The target was a histidine triad (HIT) protein from Bacillota, a member of a family known for binding and cleaving nucleotides. Its site was largely helical, with one stretch around a threonine and a phenylalanine, and another mixing glutamates and glutamines with leucines and a histidine. The binder was a 77-residue minibinder. All structures here, and all verdicts on binding, were computed rather than measured.

Target sequence: MNNSCFYCEKDERLDNLMMKISELQTSILYLNKDQTHSGRSILALQSHKRELFELSNDERQFFMEDLSKAAKALQETFAPQKINYAIYGDVVSHLHVHLVPKYEQGPDWGGAFVHDPPVTKALTEQEYKQLTDEIQQHLKLEEVKK

Starting binder: GLSPTVQLSAKMLRVLNEAKAPEEIDAARKEYEEGYKKLQKDPSVTPVRKETLKNQRKMFLKEFAERKAELEAEQAQ

Predicted complex (target, then binder):
Amino acid sequence: MNNSCFYCEKDERLDNLMMKISELQTSILYLNKDQTHSGRSILALQSHKRELFELSNDERQFFMEDLSKAAKALQETFAPQKINYAIYGDVVSHLHVHLVPKYEQGPDWGGAFVHDPPVTKALTEQEYKQLTDEIQQHLKLEEVKK
Amino acid sequence: GLSPTVQLSAKMLRVLNEAKAPEEIDAARKEYEEGYKKLQKDPSVTPVRKETLKNQRKMFLKEFAERKAELEAEQAQ
């Protein structure tokens, strides 16, 4: 198995799974190609660190600020009833957070979201572009407020 | 520039945050409903986005009602 990190390499392995929304202070926000949960995104730390305790105090502060900004942009774009956050790393150890907007009438409400659903929901290229553009616009509006 | 969907939602979020009187909420709700109807007919808004806008509308109508009630309670004090 190739052990090189696709978040670091940014090669076709990454491109097959997600598309970049925006670079933030210490992280990159991606939109998952599987949109079973509308708005499902990943915030990946830019540097290759594996665990939260490996971050310096400043990096951790900026990472949490990035997470908050990303979550707010998703909230403003999709209006979910709740956002779930999950950090895994058993297979891909590069620190990344799943942001999973959830809807009362949608999948997995009331329980843990299915990480790798057996049936995925792909969008058209135009739909991906519209969603990423609008999430970016909400991120920019949040920056102006500060 | 901002997409039409973001222009409308961003304006409504700003009004919800900054409004000082219940009448401002009533005006915003009316403007929002008119804008929502236009967006649902807009060919530049994709089918997936039109679907997610339905959920966003539910949220805004709830937020307008709650914010108006807060402002009415403040006036009564």
């Amino acid at each position: 198995m190739n052990n090189s990190c696709f978040y670091c390499e940014k090669d076709e392995r990454l491109d097959n799974l997600m598309m970049k929304i925006s670079e933030l202070q210490t992280s990159i926000l991606y939109l998952n190609k599987d949109q079973t949960h509308s708005g499902r995104s990943i915030l990946a730390l830019q540097s290759h660190k594996r665990e939260l305790f490996e971050l310096s105090n400043d990096e951790r502060q900026f990472f949490m600020e990035d997470l908050s900004k990303a979550a707010k942009a998703l909230q403003e774009t999709f209006a979910p009833q709740k956002i779930n956050y999950a950090i895994y790393g058993d297979v891909v150890s590069h620190l990344h957070v799943h942001l999973v907007p959830k809807y009362e009438q949608g999948p997995d409400w009331g329980g843990a979201f299915v990480h790798d659903p057996p049936v995925t929901k792909a969008l058209t290229e135009q739909e991906y572009k519209q969603l990423t553009d609008e999430i970016q616009q909400h991120l920019k509006l949040e920056e102006v407020k500060k | 520039g901002l997409s039409p969907t973001v222009q409308l939602s961003a304006k409504m979020l700003r009004v919800l945050n900054e409004a000082k009187a219940p009448e401002e909420i009533d005006a915003a709700r009316k403007e929002y409903e008119e804008g929502y109807k236009k967006l649902q007919k807009d060919p530049s808004v994709t089918p997936v986005r039109k679907e997610t806008l339905k959920n966003q509308r539910k949220m805004f109508l709830k937020e307008f009602a709650e914010r108006k009630a807060e402002l009415e309670a403040e006036q009564a004090q």

At the outset, the binder's opening loop and helix 1 lay along the target's E134 to L141. The loop before helix 3 met the target's Q126, E127 and Q130, and helix 3 ran on toward its E76 to A79. Each step edited the binder's best version so far, the current lead.

## Step 1: positions 2 and 6

Under L to M at position 2 and V to L at position 6, predicted affinity fell sharply. The binder's L2 had rested on the target's Q137 and L141, and its V6 on E134, Q137 and H138. The variant could not be placed reliably, so there were no new contacts to explain the loss.

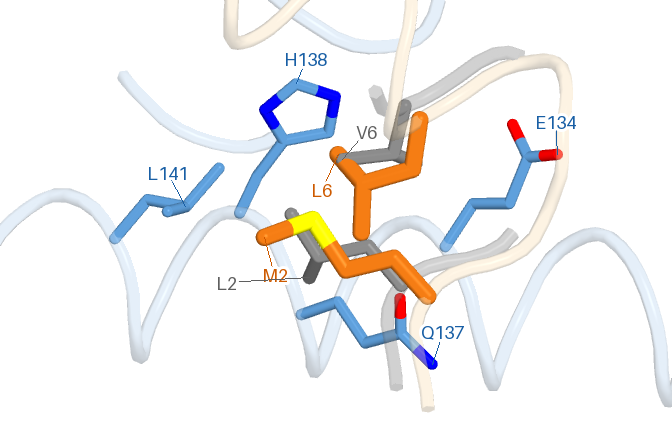
The edits at positions 2 and 6 near the target's E134, Q137, H138 and L141, with old side chains gray, new ones orange and target residues blue. In every panel, a dashed line is a polar contact in that particular model; the text follows the consensus of the predictions, so the two can differ.

## Step 2: positions 2, 3 and 45

Next came L to K at position 2, S to E at 3 and V to L at 45, and modelled binding worsened greatly. Again, no trustworthy complex emerged. The binder's S3 had hydrogen-bonded to the target's E134 and Q137, so a glutamate there may have been repelled by E134, though the edits were not separated.

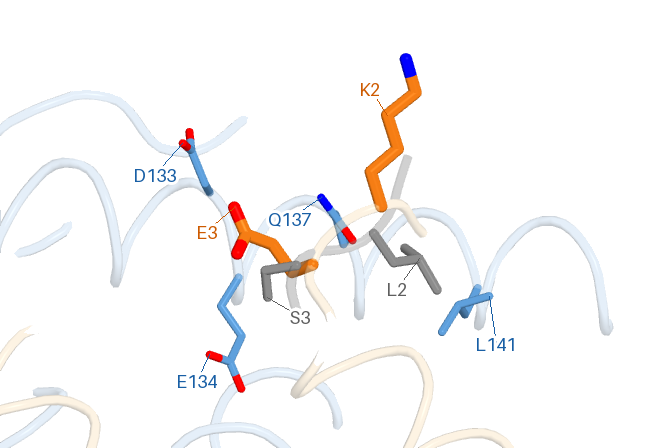
The edits at positions 2 and 3 beside the target's E134, Q137 and L141.

## Step 3: position 52

The predicted effect of T to I at position 52 was beneficial. In helix 3, the threonine had leaned on the target's F78, and isoleucine kept that contact while also reaching L131. Trading a hydroxyl for more hydrocarbon probably suited this nonpolar patch. The variant became the current lead.

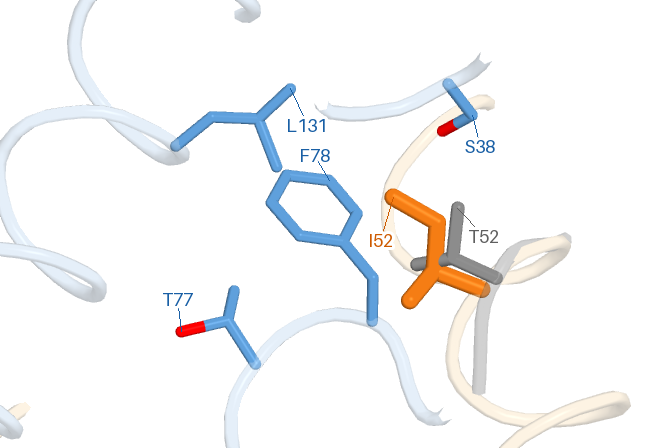
T to I at position 52, with the target's F78 and L131.

## Step 4: positions 5 and 56

With T to S at position 5 and Q to R at 56, binding dropped steeply in the model. Serine lost the threonine's hydrogen bond to the target's E134. Arginine kept the glutamine's bond to the target's E76 backbone, left A79 for T77 and formed a salt bridge with E134, already the partner of the binder's R49. A new salt bridge was no guarantee of a gain.

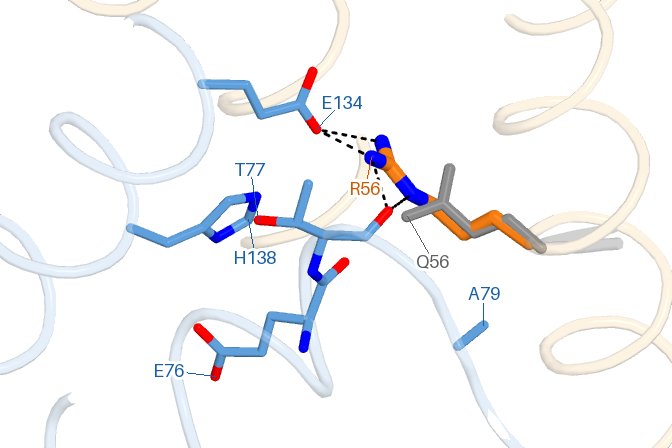
Q to R at position 56, with the target's E76, T77 and E134.

## Step 5: positions 3, 11 and 13

Against the current lead, the variant with S to G at position 3, K to Q at 11 and L to K at 13 was predicted to bind more weakly. Glycine kept the backbone bond to the target's Q137 but had no side chain to bond with. Position 11 stayed off the interface, and lysine, like leucine, touched the target's E76. Farther away, the binder's N55 lost its hold on the target's F78, A79 and Y103.

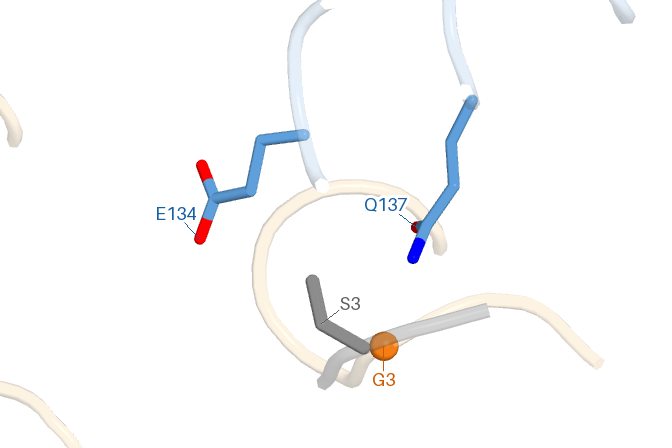
S to G at position 3, beside the target's E134 and Q137.

## Step 6: position 48

Under V to P at position 48, computed affinity went down. Proline still lay against the target's L123 and E127 but, lacking an amide hydrogen, gave up valine's backbone bond to E127. The binder's I52 also slipped off the target's L131 and its N55 lost backbone partners, suggesting that helix 3 had shifted.

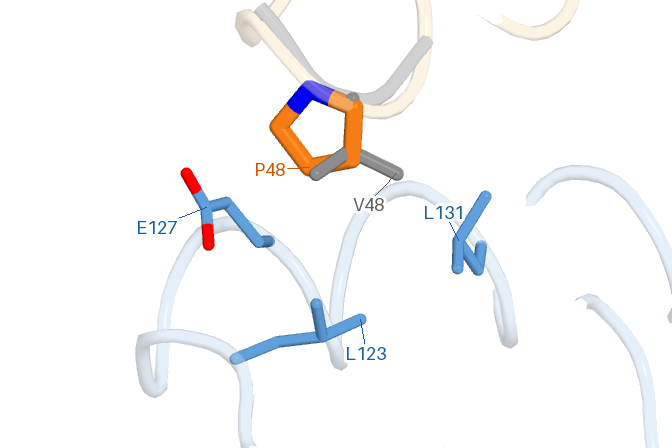
V to P at position 48, with the target's L123, E127 and L131.

## Step 7: positions 49 and 52

The edits here were R to H at position 49 and I to L at 52, and predicted binding became much worse. Histidine replaced arginine's packing and salt bridge with a hydrogen bond to the target's E134. Leucine touched the target's F78 but missed L131, hinting that shape mattered as well as greasiness, though either edit could have been responsible.

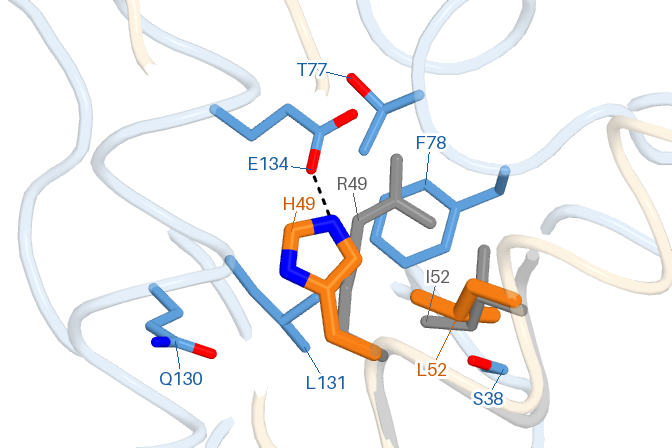
The edits at positions 49 and 52, with the target's F78, Q130, L131 and E134.

## Step 8: position 56

The expected effect of Q to R at position 56, on its own, was strongly detrimental. Arginine kept the glutamine's contacts and added a salt bridge to the target's E76. However, the binder's L2 left the target's L141, and its V48 lost the backbone bond to E127. Perhaps a second arginine near the binder's R49 unsettled the fit.

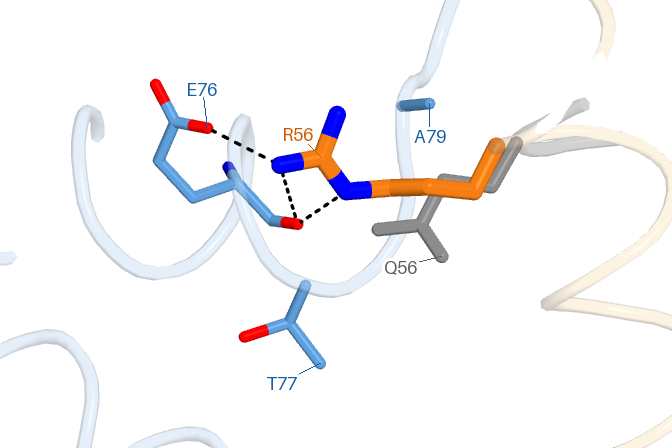
Q to R at position 56, with the target's E76, T77 and A79.

## Step 9: positions 20 and 49

With K to E at position 20 and R to L at 49, binding rose in the model. Position 20, in a loop, had no lasting target contact either way. Leucine surrendered the salt bridge to the target's E134 but still lay against Q130 and E134, whose side-chain stems can support nonpolar packing. The binder's Q56 meanwhile bonded to the target's T77 backbone. Both edits entered the current lead, their shares of the gain unknown.

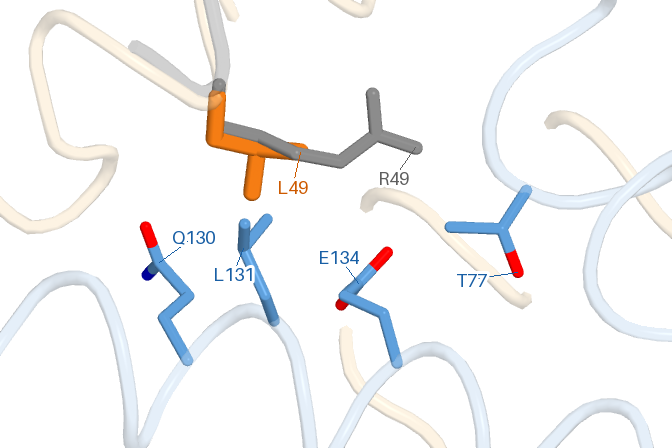
R to L at position 49, with the target's Q130, L131 and E134.

## Step 10: positions 5 and 56

Compared with this new lead, T to S at position 5 with Q to R at 56 was predicted to bind about equally. Serine now retained the hydrogen bond to the target's E134, and arginine paired with E134 while bonding to the E76 and T77 backbone. These same edits had been costly in step 4, so removing the binder's R49 may have made room.

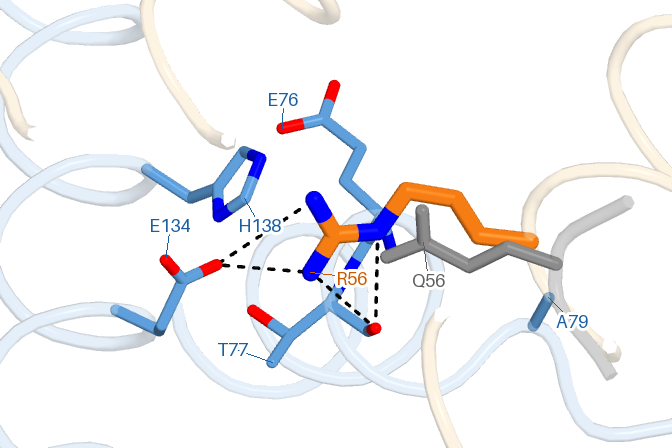
Q to R at position 56, near the target's E76, T77 and E134.

## Step 11: positions 2, 46 and 52

Under L to T at position 2, T to N at 46 and I to M at 52, predicted affinity plunged. Threonine left the target's L141 and only grazed Q137. Asparagine still hydrogen-bonded to the target's Q130 but lost the backbone bond and the packing across Q126, E127 and Q130. Methionine stayed on the target's F78 but exchanged L131 for T77, so every edited site gave something up.

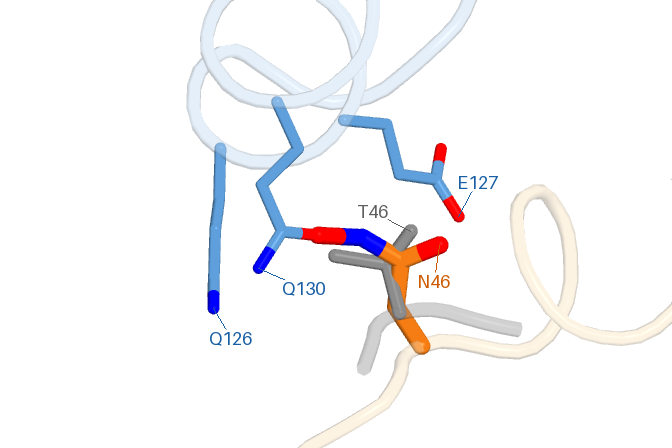
T to N at position 46, with the target's Q126, E127 and Q130.

## Step 12: positions 9, 46 and 48

Then came S to Q at position 9, T to V at 46 and V to I at 48, and modelled binding worsened. Glutamine gained bonds to the target's H138 and E76 backbone, but valine lacked the hydroxyl that had bonded to Q130. The new I48 reached the target's L131 while the binder's I52 lost it, perhaps through crowding.

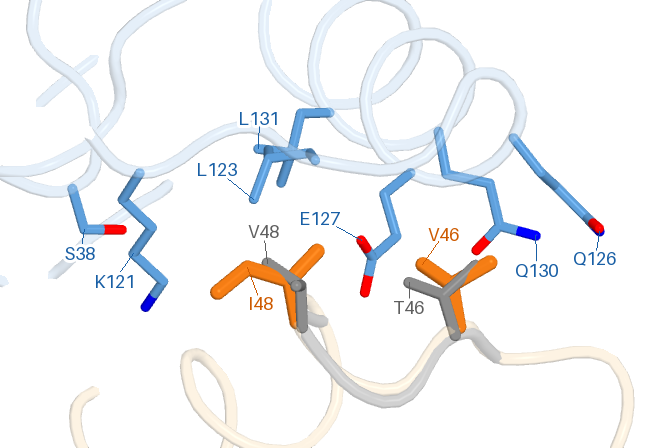
The edits at positions 46 and 48, with the target's L123, E127, Q130 and L131.

## Step 13: position 56

Q to R at position 56, alone on the current lead, had essentially no expected effect on affinity. Arginine kept the bond to the target's T77 backbone, nestled against T77 and paired with E134, while the binder's V48 loosened its grip. The contrast with step 8 showed that the edit's cost depended on its background, most plausibly position 49.

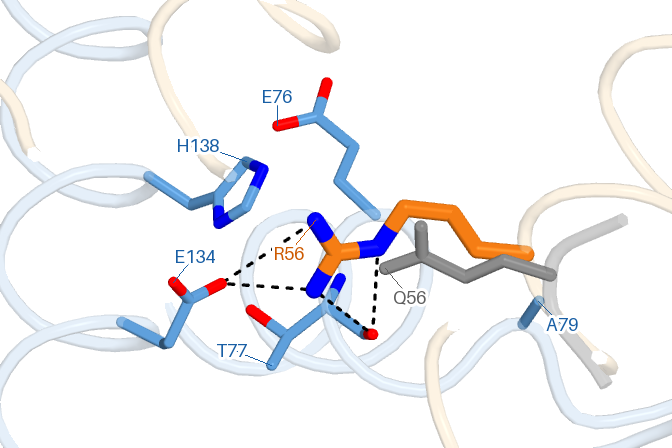
Q to R at position 56, beside the target's T77 and E134.

## Step 14: positions 6 and 52

With V to I at position 6 and I to M at 52, binding dropped heavily in the model. Isoleucine touched the same target residues as valine had. Methionine again missed the target's L131, lying on T77, F78 and E134 instead. That made position 52 the likelier cause, though it was not isolated.

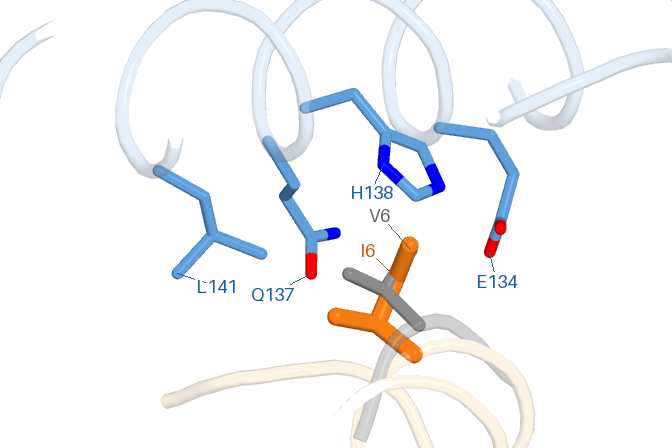
V to I at position 6, with the target's E134, Q137, H138 and L141.

## Step 15: positions 2 and 6

The variant with L to W at position 2 and V to Q at 6 was predicted to bind far more weakly than the current lead. Its position on the target was too uncertain to read contacts. A bulky ring and a polar amide may have fitted poorly where smaller nonpolar side chains had lain around the target's Q137.

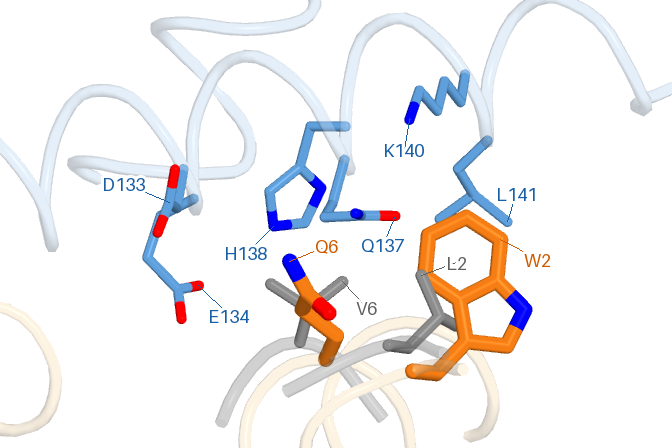
The edits at positions 2 and 6, with the target's Q137, H138 and L141.

## Step 16: positions 52 and 55

Under I to P at position 52 and N to I at 55, computed affinity declined sharply. Proline kept the target's F78 but lost L131, and it may have distorted helix 3. Isoleucine touched the target's A79 and Y103 but could not reproduce asparagine's bonds to the backbone. The binder's T46 also lost much of its hold.

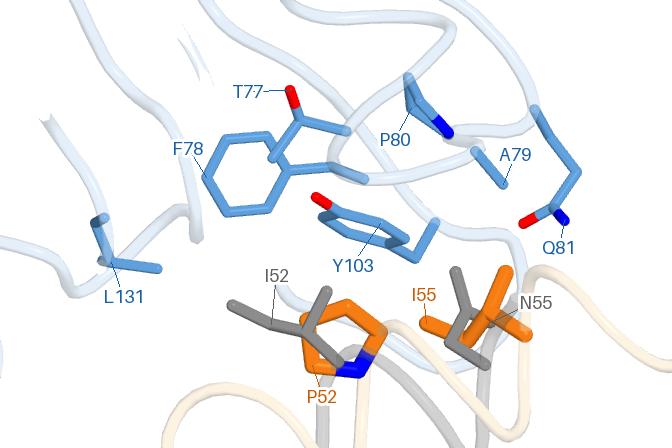
The edits at positions 52 and 55, with the target's F78, A79, Y103 and L131.

## Step 17: positions 6 and 46

For V to N at position 6 and T to K at 46, predicted binding was much poorer, and no dependable arrangement was found. The edits replaced a nonpolar contact near the target's H138 and a compact hydrogen-bonding residue at its Q130, but which mattered more remained unclear.

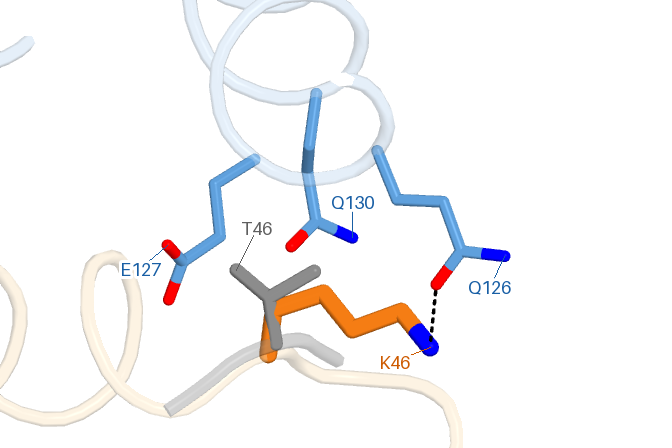
T to K at position 46, near the target's Q126, E127 and Q130.

## Step 18: positions 55 and 56

The expected effect of N to H at position 55 with Q to R at 56 was negligible. Histidine stayed against the target's Y103 but dropped the bonds to the F78 and A79 backbone, while arginine again engaged T77 and E134. Since arginine alone had been neutral, those asparagine bonds appeared dispensable in its company.

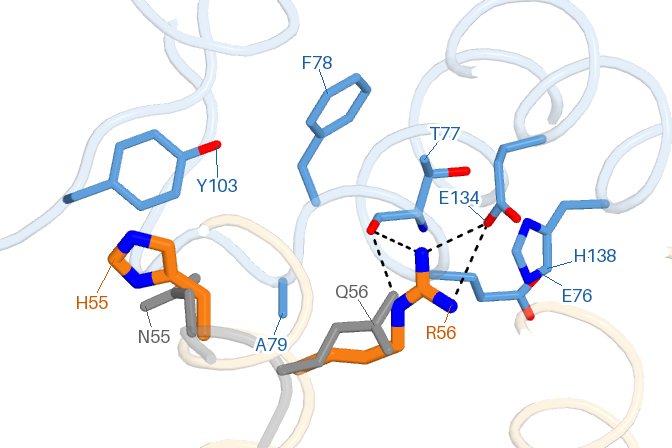
The edits at positions 55 and 56, with the target's T77, F78, A79, Y103 and E134.

## Step 19: positions 32, 45 and 56

With Y to A at position 32, V to I at 45 and Q to R at 56, binding rose in the model. Position 32, in helix 2, stayed off the interface, and isoleucine, like valine, only brushed the target's Q130. Arginine bonded to the target's E76 and T77 backbone and paired with E134. The binder's V6 gained the target's L141 as its L2 let go, and its S9 engaged H138. Arginine alone had been neutral, so the other edits probably contributed indirectly, in a way the contacts did not explain. All three were kept.

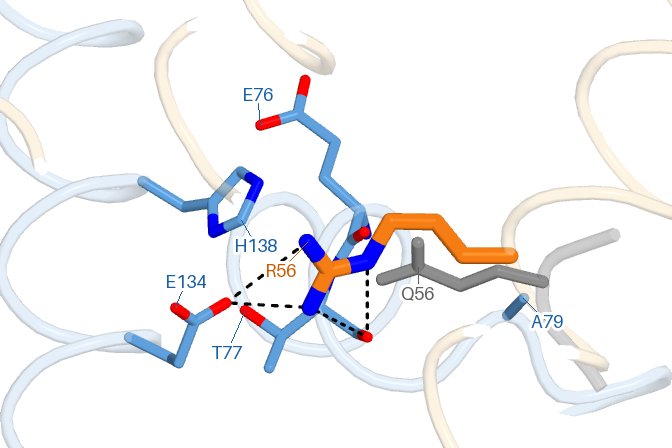
Q to R at position 56, among the target's E76, T77 and E134.

## What the target wanted

Step 19 gave the best design overall, with a confidently modelled interface and far better predicted binding than the start. It carried E20, A32, I45, L49, I52 and R56.

Final binder: GLSPTVQLSAKMLRVLNEAEAPEEIDAARKEAEEGYKKLQKDPSITPVLKEILKNRRKMFLKEFAERKAELEAEQAQ

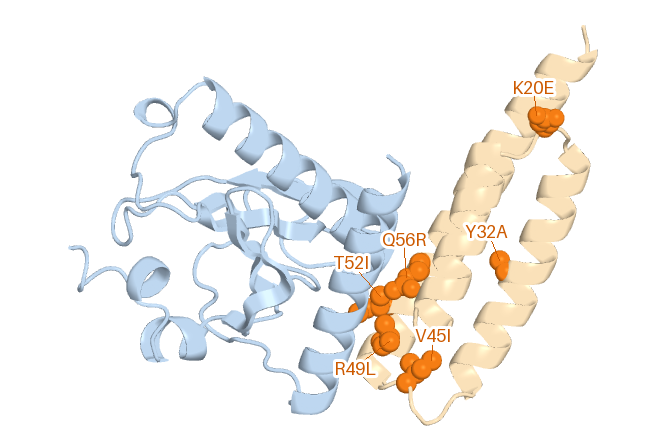
The whole final complex, with the target pale blue, the binder pale orange and side chains that differ from the start as orange spheres.

The predictions favored isoleucine at binder position 52, spanning the target's F78 and L131, and this was the only gain traced to a single edit. They favored leucine at 49, against the target's Q130 and E134, with arginine at 56 reaching E134 and the backbone of E76 and T77. They also favored keeping the binder's T46, small and able to bond to the target's Q130, and V48 at the start of helix 3.

At the binder's front end, the preferred pattern was nonpolar L2 and V6 along the target's Q137 to L141, with small hydroxyl side chains at 3, 5 and 9 for its E134, Q137 and H138. Much of that evidence came from combined edits.

The predictions argued against arginine at both 49 and 56, proline at 48, and side chains at 52 that missed the target's L131. Every variant that replaced the binder's L2, S3, V6 or T46 also lost predicted affinity, so those residues were best left in place.